Editing an antibody against a Prevotella RelE/ParE toxin

The target is a type II toxin-antitoxin system RelE/ParE family toxin from Prevotella, or possibly one domain of it.

Target sequence: MARLIEFSRRSTGQLQKILTFYDERNGSDNYSRHFLKCLLEDVHRIAQTPTASSPSTRSDVRFFYLMGFTIIFRYNSKRVIVLSIRSSARKPLKIYQIK

Starting antibody Fv, numbered sequentially along each chain: VH: QVQLQETGGGLVQPGGSMKISCVTSGFSFSNYIMSWVRQSPGKGLEWVAEIIRLKDFVTTYYAPSVKGRFTVSRDDSQNMVYLQMNNLRAEDTGIYYCAQYTFGPDRFDYWGQGTTVTVSS VL: DIVLTQTPLTLPVSPGQRATISCRASQSLLSDGNNYLNWYQQKPGQPPKLLVHAGTRLASGVPARFSGSGSGTDFTLTIHPVEPEDFATYYCQQGGQNPLTFGGGTKLEIK

Co-folded model of the target and the binder:
């Protein structure tokens, strides 16, 4: 069963900033489009098999890595909600630590 | 079940403008990528444009051959995707398909039957 | 732009035989462990129909006589055995880089 895919307001705001950053840095939309397509591909895959990702300290919240970003999501039987798209900083973040 | 249908094609003179439409049915397309692909004997299959909507986020991408002349848009309340084509040239002649893919690889899972645009004097 | 070169342009075969169609990309289509190469079948008067995605994965409802293989820059679509309904034009398409591009097509013809 395919889950519905949703993005939180926070995650869409973060996405907008990421795509704008790449467009301005590169002077073209090639890299930003590539990032967006890879993100959508990965989220589609995760919506089918959420446990093919990394667990957090919460059972219903997981994450995966893409192109230097950490994508944090929540799921249930009916949907996957992308909560945050953030830079994979040099230090681990405590909120969604790996066990 | 996804169903796509293009309309609005026809004959137009060089330098003219035309707007073609694609209606979708069978499911909501609010979160999907909608694309335009054209086909001509001279250039074969050619990706033209796409529009992506994720909740409040909308973005568009264009092939270099049409950038600045074509505008893709969508009206989710009507389940419509549009392609506004300005400053048309003979090389824009072809069959225009709307195509859709779910989140995943850049591939086209669903295609309409196409609408023919002929740019000729 | 990534150029996709298909060979042969025309492939005459008899039903029951093996057909092999090649697609060569000007740059590698392998990224993050995925090959961004798709194959489509098109019959006259119809839109293209997806056959293979990610280089090797059959689309839903596609018969097992179709198979995709290859990686990086060299990809192959194989049809074995060829059935009468398989006579059509076949296109490869890359999805790894804007603009998305298609091969020039290979027409599979009855010998």
């Amino acid at each position: 069963m395919a889950r519905l895919i949703e993005f939180s307001r926070r995650s869409t705001g973060q996405l907008q900033k990421i795509l704008t950053f790449y467009d301005e840095r590169n002077g073209s939309d090639n890299y930003s489009r590539h990032f967006l397509k890879c993100l959508l591909e990965d989220v589609h895959r995760i919506a089918q098999t959420p446990t093919a990702s990394s667990p957090s300290t919460r059972s219903d919240v997981r994450f995966f890595y893409l192109m230097g970003f950490t994508i944090i999501f929540r799921y249930n039987s009916k949907r996957v909600i992308v909560l945050s798209i953030r830079s994979s900083a040099r230090k681990p973040l405590k909120i969604y630590q790996i066990k | 079940q996804v169903q796509l249908q293009e309309t609005g094609g026809g004959l137009v003179q060089p330098g003219g403008s035309m707007k073609i439409s694609c209606v979708t049915s069978g499911f909501s397309f609010s979160n999907y990528i909608m694309s335009w692909v054209r086909q001509s004997p001279g250039k074969g299959l050619e990706w033209v444009a796409e529009i992506i909507r994720l909740k409040d986020f909308v973005t568009t991408y264009y092939a270099p051959s049409v950038k600045g002349r074509f505008t893709v848009s969508r009206d989710d309340s009507q389940n419509m995707v549009y392609l506004q084509m300005n400053n048309l040239r003979a090389e824009d002649t072809g069959i225009y398909y709307c195509a859709q893919y779910t989140f995943g690889p850049d591939r086209f899972d669903y295609w309409g039957q196409g609408t023919t645009v002929t740019v000729s004097s | 732009d990534i150029v996709l070169t298909q060979t042969p342009l025309t492939l005459p075969v008899s039903p029951g035989q093996r057909a092999t169609i090649s697609c060569r990309a000007s740059q590698s289509l392998l990224s993050d462990g995925n090959n961004y190469l798709n194959w489509y079948q098109q019959k006259p008067g119809q839109p293209p129909k997806l056959l293979v995605h990610a280089g090797t994965r059959l689309a839903s409802g596609v018969p097992a006589r179709f198979s995709g293989s290859g990686s990086g820059t060299d990809f192959t679509l194989t049809i074995h055995p060829v059935e009468p309904e398989d006579f059509a034009t076949y296109y490869c398409q890359q999805g790894g880089q804007n603009p998305l591009t298609f091969g020039g097509g290979t027409k599979l013809e009855i010998k």

Every structure and effect described here comes from computational prediction rather than measurement.

How is binding affected by the heavy-chain (H:) edits H:F57Y and H:T102Q?

Prediction: It isn't, really. In CDR-H2, tyrosine rests on the target's T12, L15, Q16 and L19 just as phenylalanine does, so the added hydroxyl seems to offer little. H:102, in CDR-H3, only grazes target H44 with either side chain. The starting design remains the baseline, the best design so far.

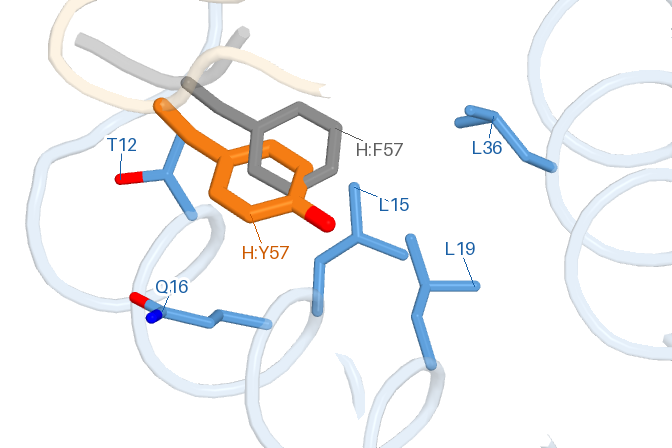
H:F57Y beside target T12, L15, Q16 and L19, with the old side chain gray, the new one orange and target residues blue. Only one of the repeated predictions is pictured each time, with dashes for its possible hydrogen bonds; the text counts only contacts that most of the models share.

Relative to the baseline, is the variant with H:E50S and H:D106P a tighter or a looser binder?

Prediction: Much looser. H:E50 in CDR-H2 and H:D106 in CDR-H3 both form salt bridges with the target's R33 and K37. With these acids gone, the model cannot place the antibody reliably. Leaving the positive charges without partners is a likely cause, though proline may also distort the loop. Neither edit is kept.

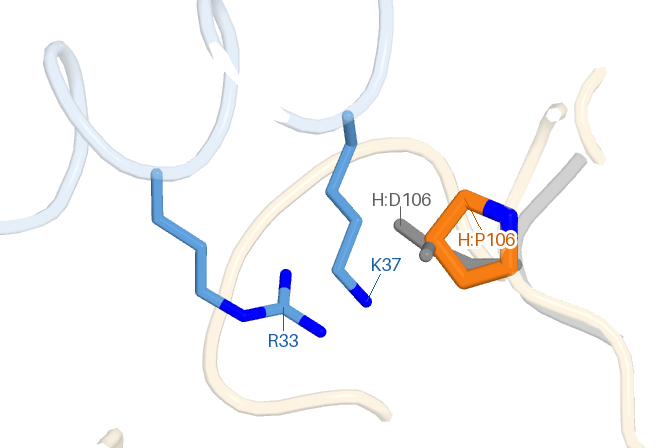
H:D106P, overlaid on the earlier pose, with target R33 and K37.

Are the light-chain (L:) edits L:Y36W and L:L100S expected to be affinity-enhancing or affinity-reducing?

Prediction: Expected to be enhancing. In CDR-L1, the tyrosine hydrogen-bonds to target E41, whereas tryptophan lies against K37 and C38, where its broad ring may cover more of the helix. L:100, in CDR-L3, skims R33 before and after. Nearby, L:S31 and the L:G96 backbone gain hydrogen bonds to target H34, and L:N98 gains one to D29. The edits share the credit, and both enter the baseline.

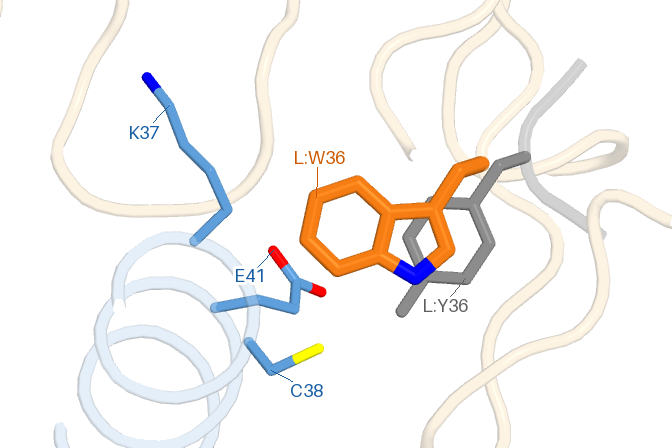
L:Y36W with target K37, C38 and E41.

By your best estimate, does H:F57L strengthen, weaken or preserve binding?

Prediction: Strengthens, by this estimate. Leucine keeps the contacts with target T12, L15 and Q16 but no longer reaches L19, while neighboring H:K55 settles against S8. A smaller hydrophobic side chain may fit this helix better than a ring. The S8 contact is unlikely to be the whole explanation, since it also appears in the H:F57Y variant. The edit is carried forward.

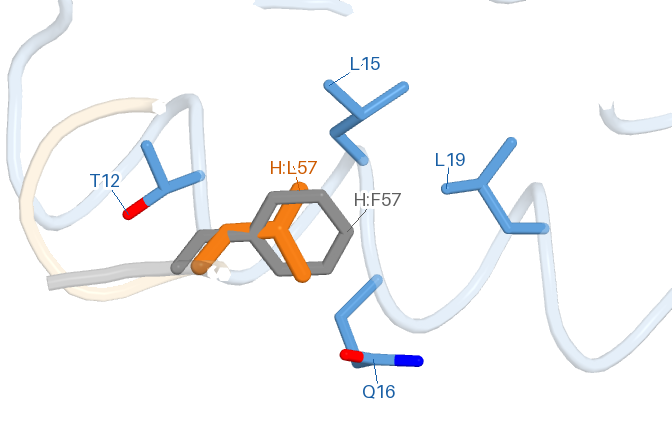
H:F57L with target T12, L15, Q16 and L19.

What effect does L:N34I have on binding?

Prediction: Hardly any. This CDR-L1 asparagine has no consistent contact with the target, and isoleucine reaches E41. A nonpolar group has little to offer a carboxylate, which may be why the new contact brings no benefit. The baseline stands.

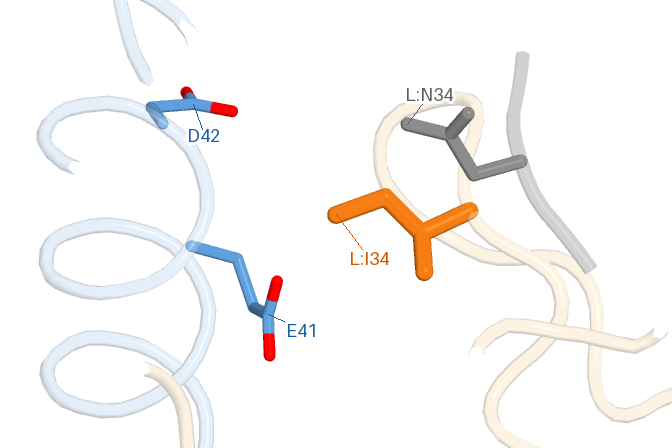
L:N34I with target E41 and D42.

Compared with the baseline, does the variant with H:I33A and H:L54W bind more tightly or more loosely?

Prediction: Far more loosely. H:I33 in CDR-H1 and H:L54 in CDR-H2 both lean on target L40, and neither replacement does. Alanine loses steady contact altogether, while tryptophan keeps F7 and spreads onto T12, L15 and Q16. The antibody shifts, and H:L57 leaves target L15. A gap at one position and excess bulk at the other could each contribute. Both edits are dropped.

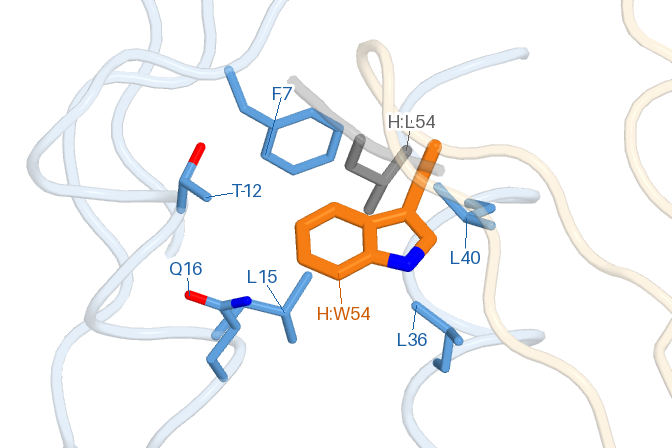
H:L54W with target F7, T12, L15, Q16 and L40.

Should H:I33Y with L:Q97F enhance or reduce affinity?

Prediction: Expected to enhance it. Tyrosine keeps isoleucine's contact with target L40 and also lies along K37 and hydrogen-bonds to it, a good use of a ring with a polar tip. In CDR-L3, phenylalanine replaces an unengaged glutamine, resting on target H34 while its backbone bonds to R33. H:P105 also closes onto K37 and L40, although H:F103 lets go of L40 and H44. Either edit could drive the gain, and both join the baseline.

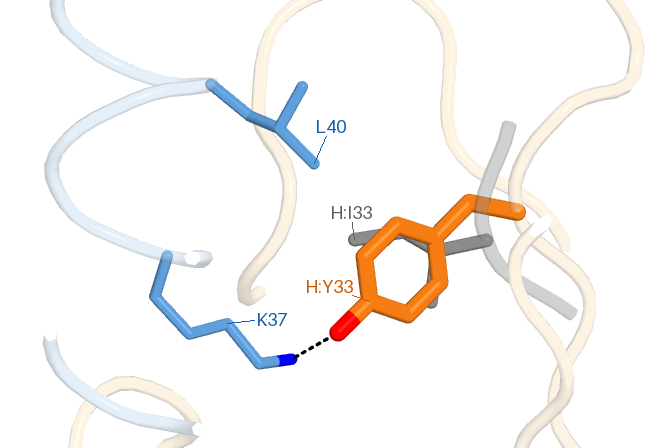
H:I33Y with target K37 and L40.

Would you estimate that H:P105Q with L:S31I strengthens, weakens or preserves binding?

Prediction: Weakens it greatly, by this estimate. The CDR-H3 proline nestles against target K37, L40 and E41, with a backbone hydrogen bond to K37. The CDR-L1 serine bonds to H34, which an isoleucine side chain cannot do. Neither replacement holds a contact, and the antibody binds in a different pose. The baseline is unchanged.

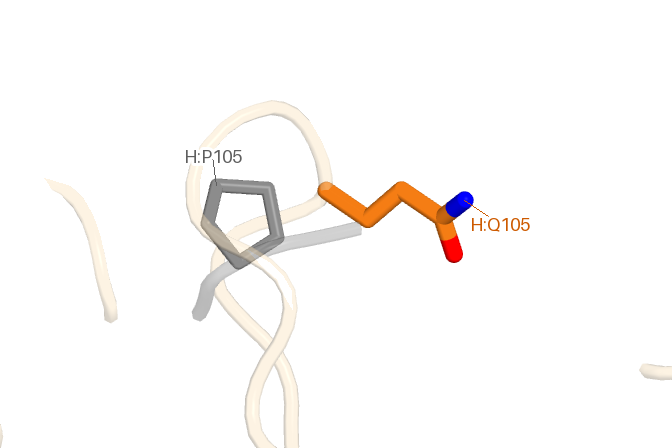
H:P105Q, with no target residue near enough to draw.

How does binding respond to H:P105K and L:F97L?

Prediction: Very negatively. Lysine keeps none of the proline's contacts and would bring a positive charge to the spot beside target K37. The antibody takes another pose, in which leucine merely brushes target R9, R10 and Q14, in place of phenylalanine's hold on R33 and H34. The blame cannot be divided, and both edits are discarded.

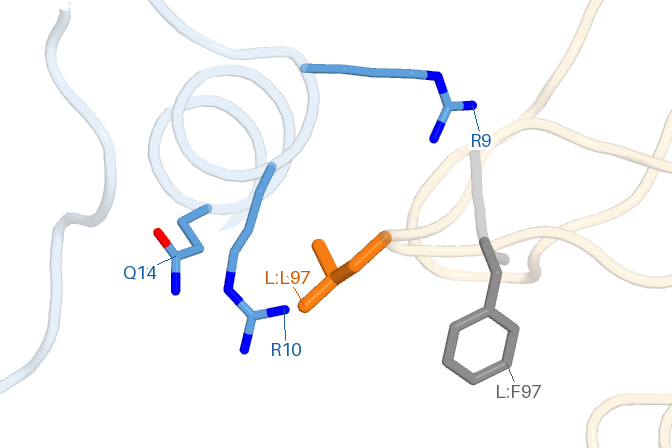
L:F97L with target R9, R10 and Q14.

Is the variant with H:L57M and L:N98R a tighter or a looser binder than the baseline?

Prediction: Much looser. Methionine trades target T12 for L19 while staying on L15 and Q16. In CDR-L3, arginine replaces asparagine's hydrogen bonds to D29 and N30 with a salt bridge to D29, but sits close to the positive R33. That repulsion may outweigh the new bridge. H:W47 also loses target R33, and H:R107 loses its salt bridge to E41. Neither edit is retained.

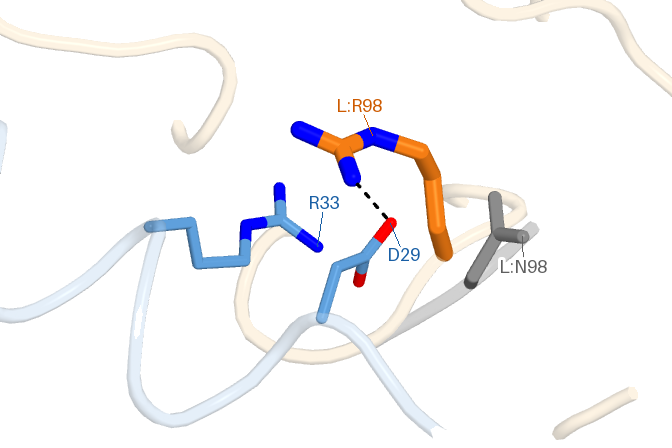
L:N98R with target D29 and R33.

Is H:L54K expected to be affinity-enhancing or affinity-reducing?

Prediction: Expected to be strongly reducing. Leucine sits on the hydrophobic patch formed by target F7 and L40, and with lysine no dependable pose emerges. Burying a charge against these residues is probably too costly. The leucine stays.

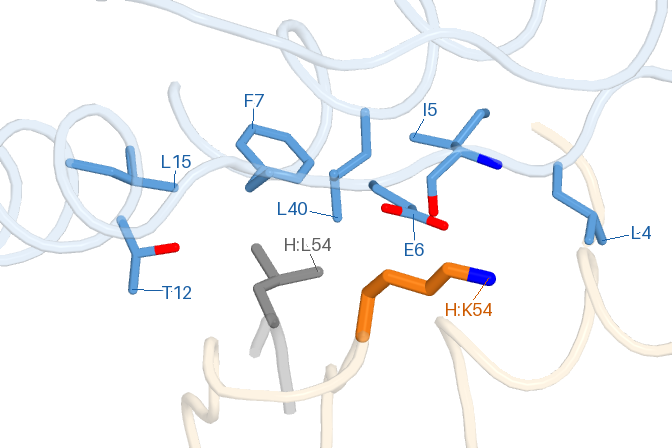
H:L54K with target F7, L15 and L40.

What is your best estimate for H:Y101R with L:G95P: is binding strengthened, weakened or preserved?

Prediction: Preserved, by this estimate. Arginine gives up the CDR-H3 tyrosine's contact with target H44. In CDR-L3, proline keeps glycine's backbone hydrogen bond to K37. The backbone bonds from H:P105 and L:F97 disappear, but H:F103 gains target L40 and L:W36 gains H34, perhaps in compensation. The baseline stays in place.

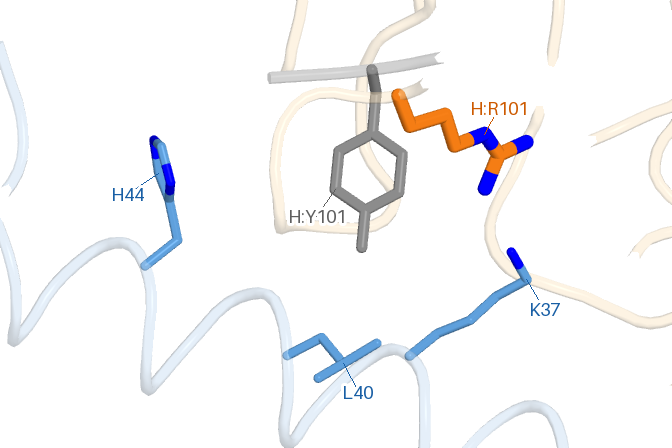
H:Y101R with target K37, L40 and H44.

How is binding affected by H:E50V and H:L54M?

Prediction: Negatively. Valine scarcely reaches target R33 and cannot form glutamate's salt bridges to R33 and K37. Methionine keeps leucine's contacts with F7 and L40 and adds L15 and L36, so the lost acid is the likelier cause, though it is not isolated. H:D106 takes up bridges to R33 and K37, which may soften the loss. The variant is set aside.

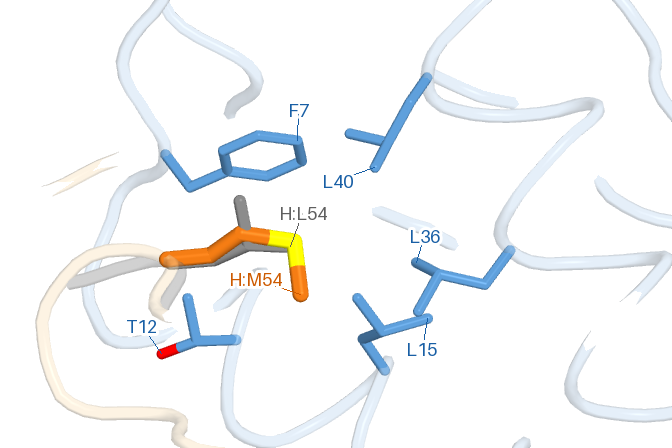
H:L54M with target F7, L15, L36 and L40.

Relative to the baseline, is the H:Y101L variant tighter or looser?

Prediction: Neither; affinity roughly matches the baseline. Leucine loses tyrosine's contact with target H44, and H:Y33 no longer lies along K37. Together with the arginine variant, this suggests that the H44 contact is dispensable. The edit is not adopted.

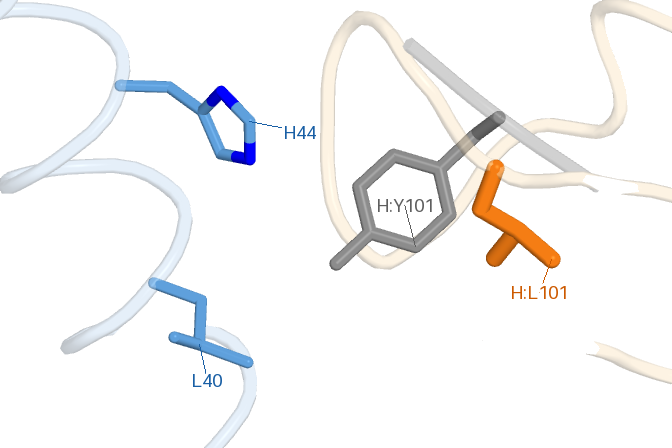
H:Y101L with target L40 and H44.

Would H:Y33T be expected to enhance or reduce affinity?

Prediction: Expected to reduce it sharply. Tyrosine's hold on target K37 and L40 is lost, and the antibody moves to a different pose, with threonine hydrogen-bonded to Q16. A short, polar side chain probably cannot fill the space against L40 that isoleucine and tyrosine occupy. The baseline keeps tyrosine.

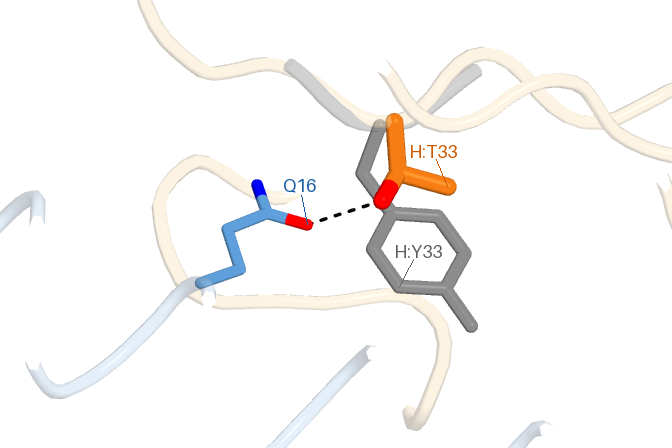
H:Y33T with target Q16.

Could you estimate whether H:P105H strengthens, weakens or preserves binding?

Prediction: Weakens it greatly, by this estimate. Histidine retains nothing of proline's fit against target K37, L40 and E41, and the pose changes, as in the glutamine and lysine variants. Here the edit acts alone, which suggests that proline's compact ring or its restraint on the loop is important. Proline remains.

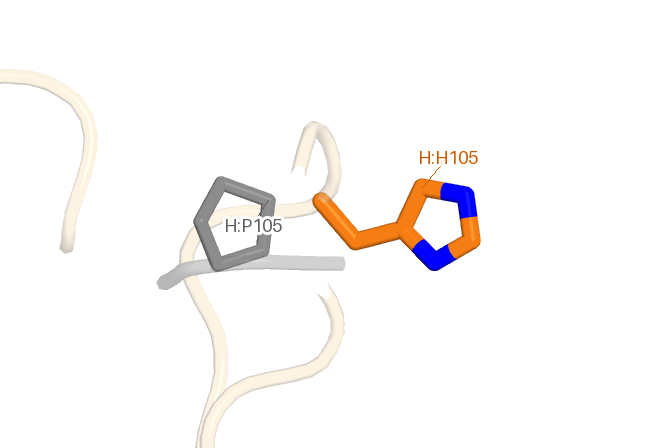
H:P105H, with no target residue in drawing range.

What do L:S31D and L:N34K do to binding?

Prediction: They harm it badly. Aspartate exchanges serine's hydrogen bond to target H34 for a salt bridge with R10, and lysine loses asparagine's faint contact with E41. H:L57 also leaves target T12, and L:W36 leaves E41. The new charges may pull CDR-L1 out of its seat, though their effects cannot be separated. Neither is carried forward.

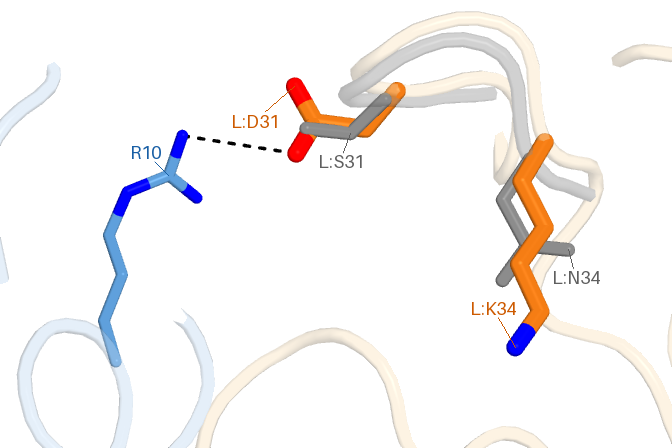
L:S31D and L:N34K with target R10.

Against the baseline, is the variant with H:F27Y and H:S28Y a tighter or a looser binder?

Prediction: Neither; affinity is about the same. These CDR-H1 positions have no lasting contact with the target before or after, so the tyrosines seem to have nothing to engage. The baseline holds.

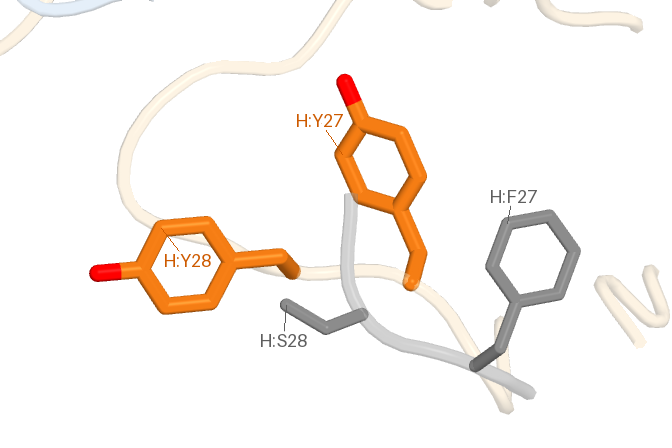
H:F27Y and H:S28Y, with no target residue close enough to show.

The best design overall carries H:I33Y, H:F57L, L:Y36W, L:Q97F and L:L100S. It has a confidently modelled interface and is predicted to bind far better than the start.

Final sequence: VH: QVQLQETGGGLVQPGGSMKISCVTSGFSFSNYYMSWVRQSPGKGLEWVAEIIRLKDLVTTYYAPSVKGRFTVSRDDSQNMVYLQMNNLRAEDTGIYYCAQYTFGPDRFDYWGQGTTVTVSS VL: DIVLTQTPLTLPVSPGQRATISCRASQSLLSDGNNWLNWYQQKPGQPPKLLVHAGTRLASGVPARFSGSGSGTDFTLTIHPVEPEDFATYYCQQGGFNPSTFGGGTKLEIK

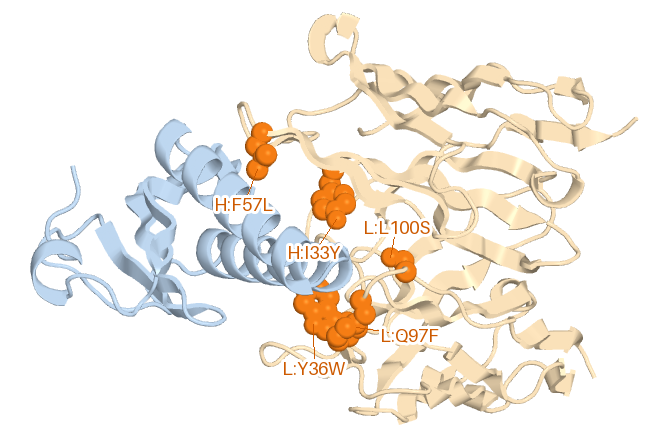
The final complex, with the target pale blue, the antibody pale orange and the side chains that differ from the start as orange spheres.

What does this target want from a binder?

The predictions favor a close fit to the target helix running from D29 to E41. Its R33 and K37 are best met by an acid at H:50, with tyrosine at H:33 and proline at H:105 lying against K37 and L40. The neighboring hydrophobic surface prefers moderately sized nonpolar side chains: leucine at H:54 on F7 and L40, and leucine at H:57 on T12, L15 and Q16. On the light chain, the favored combination, supported only by paired edits, has aromatic rings at L:36 and L:97, serines at L:31 and L:100, and a neutral hydrogen-bonding asparagine at L:98.

The predictions argue against burying a charge at H:54, putting a small residue at H:33, replacing H:P105 or removing the acid at H:50, and probably against placing a positive charge beside target R33. H:27, H:28, H:101 and H:102 tolerate the substitutions tried but show no gain. An added contact, even a salt bridge, seems to be worth little if it unsettles the rest of the fit.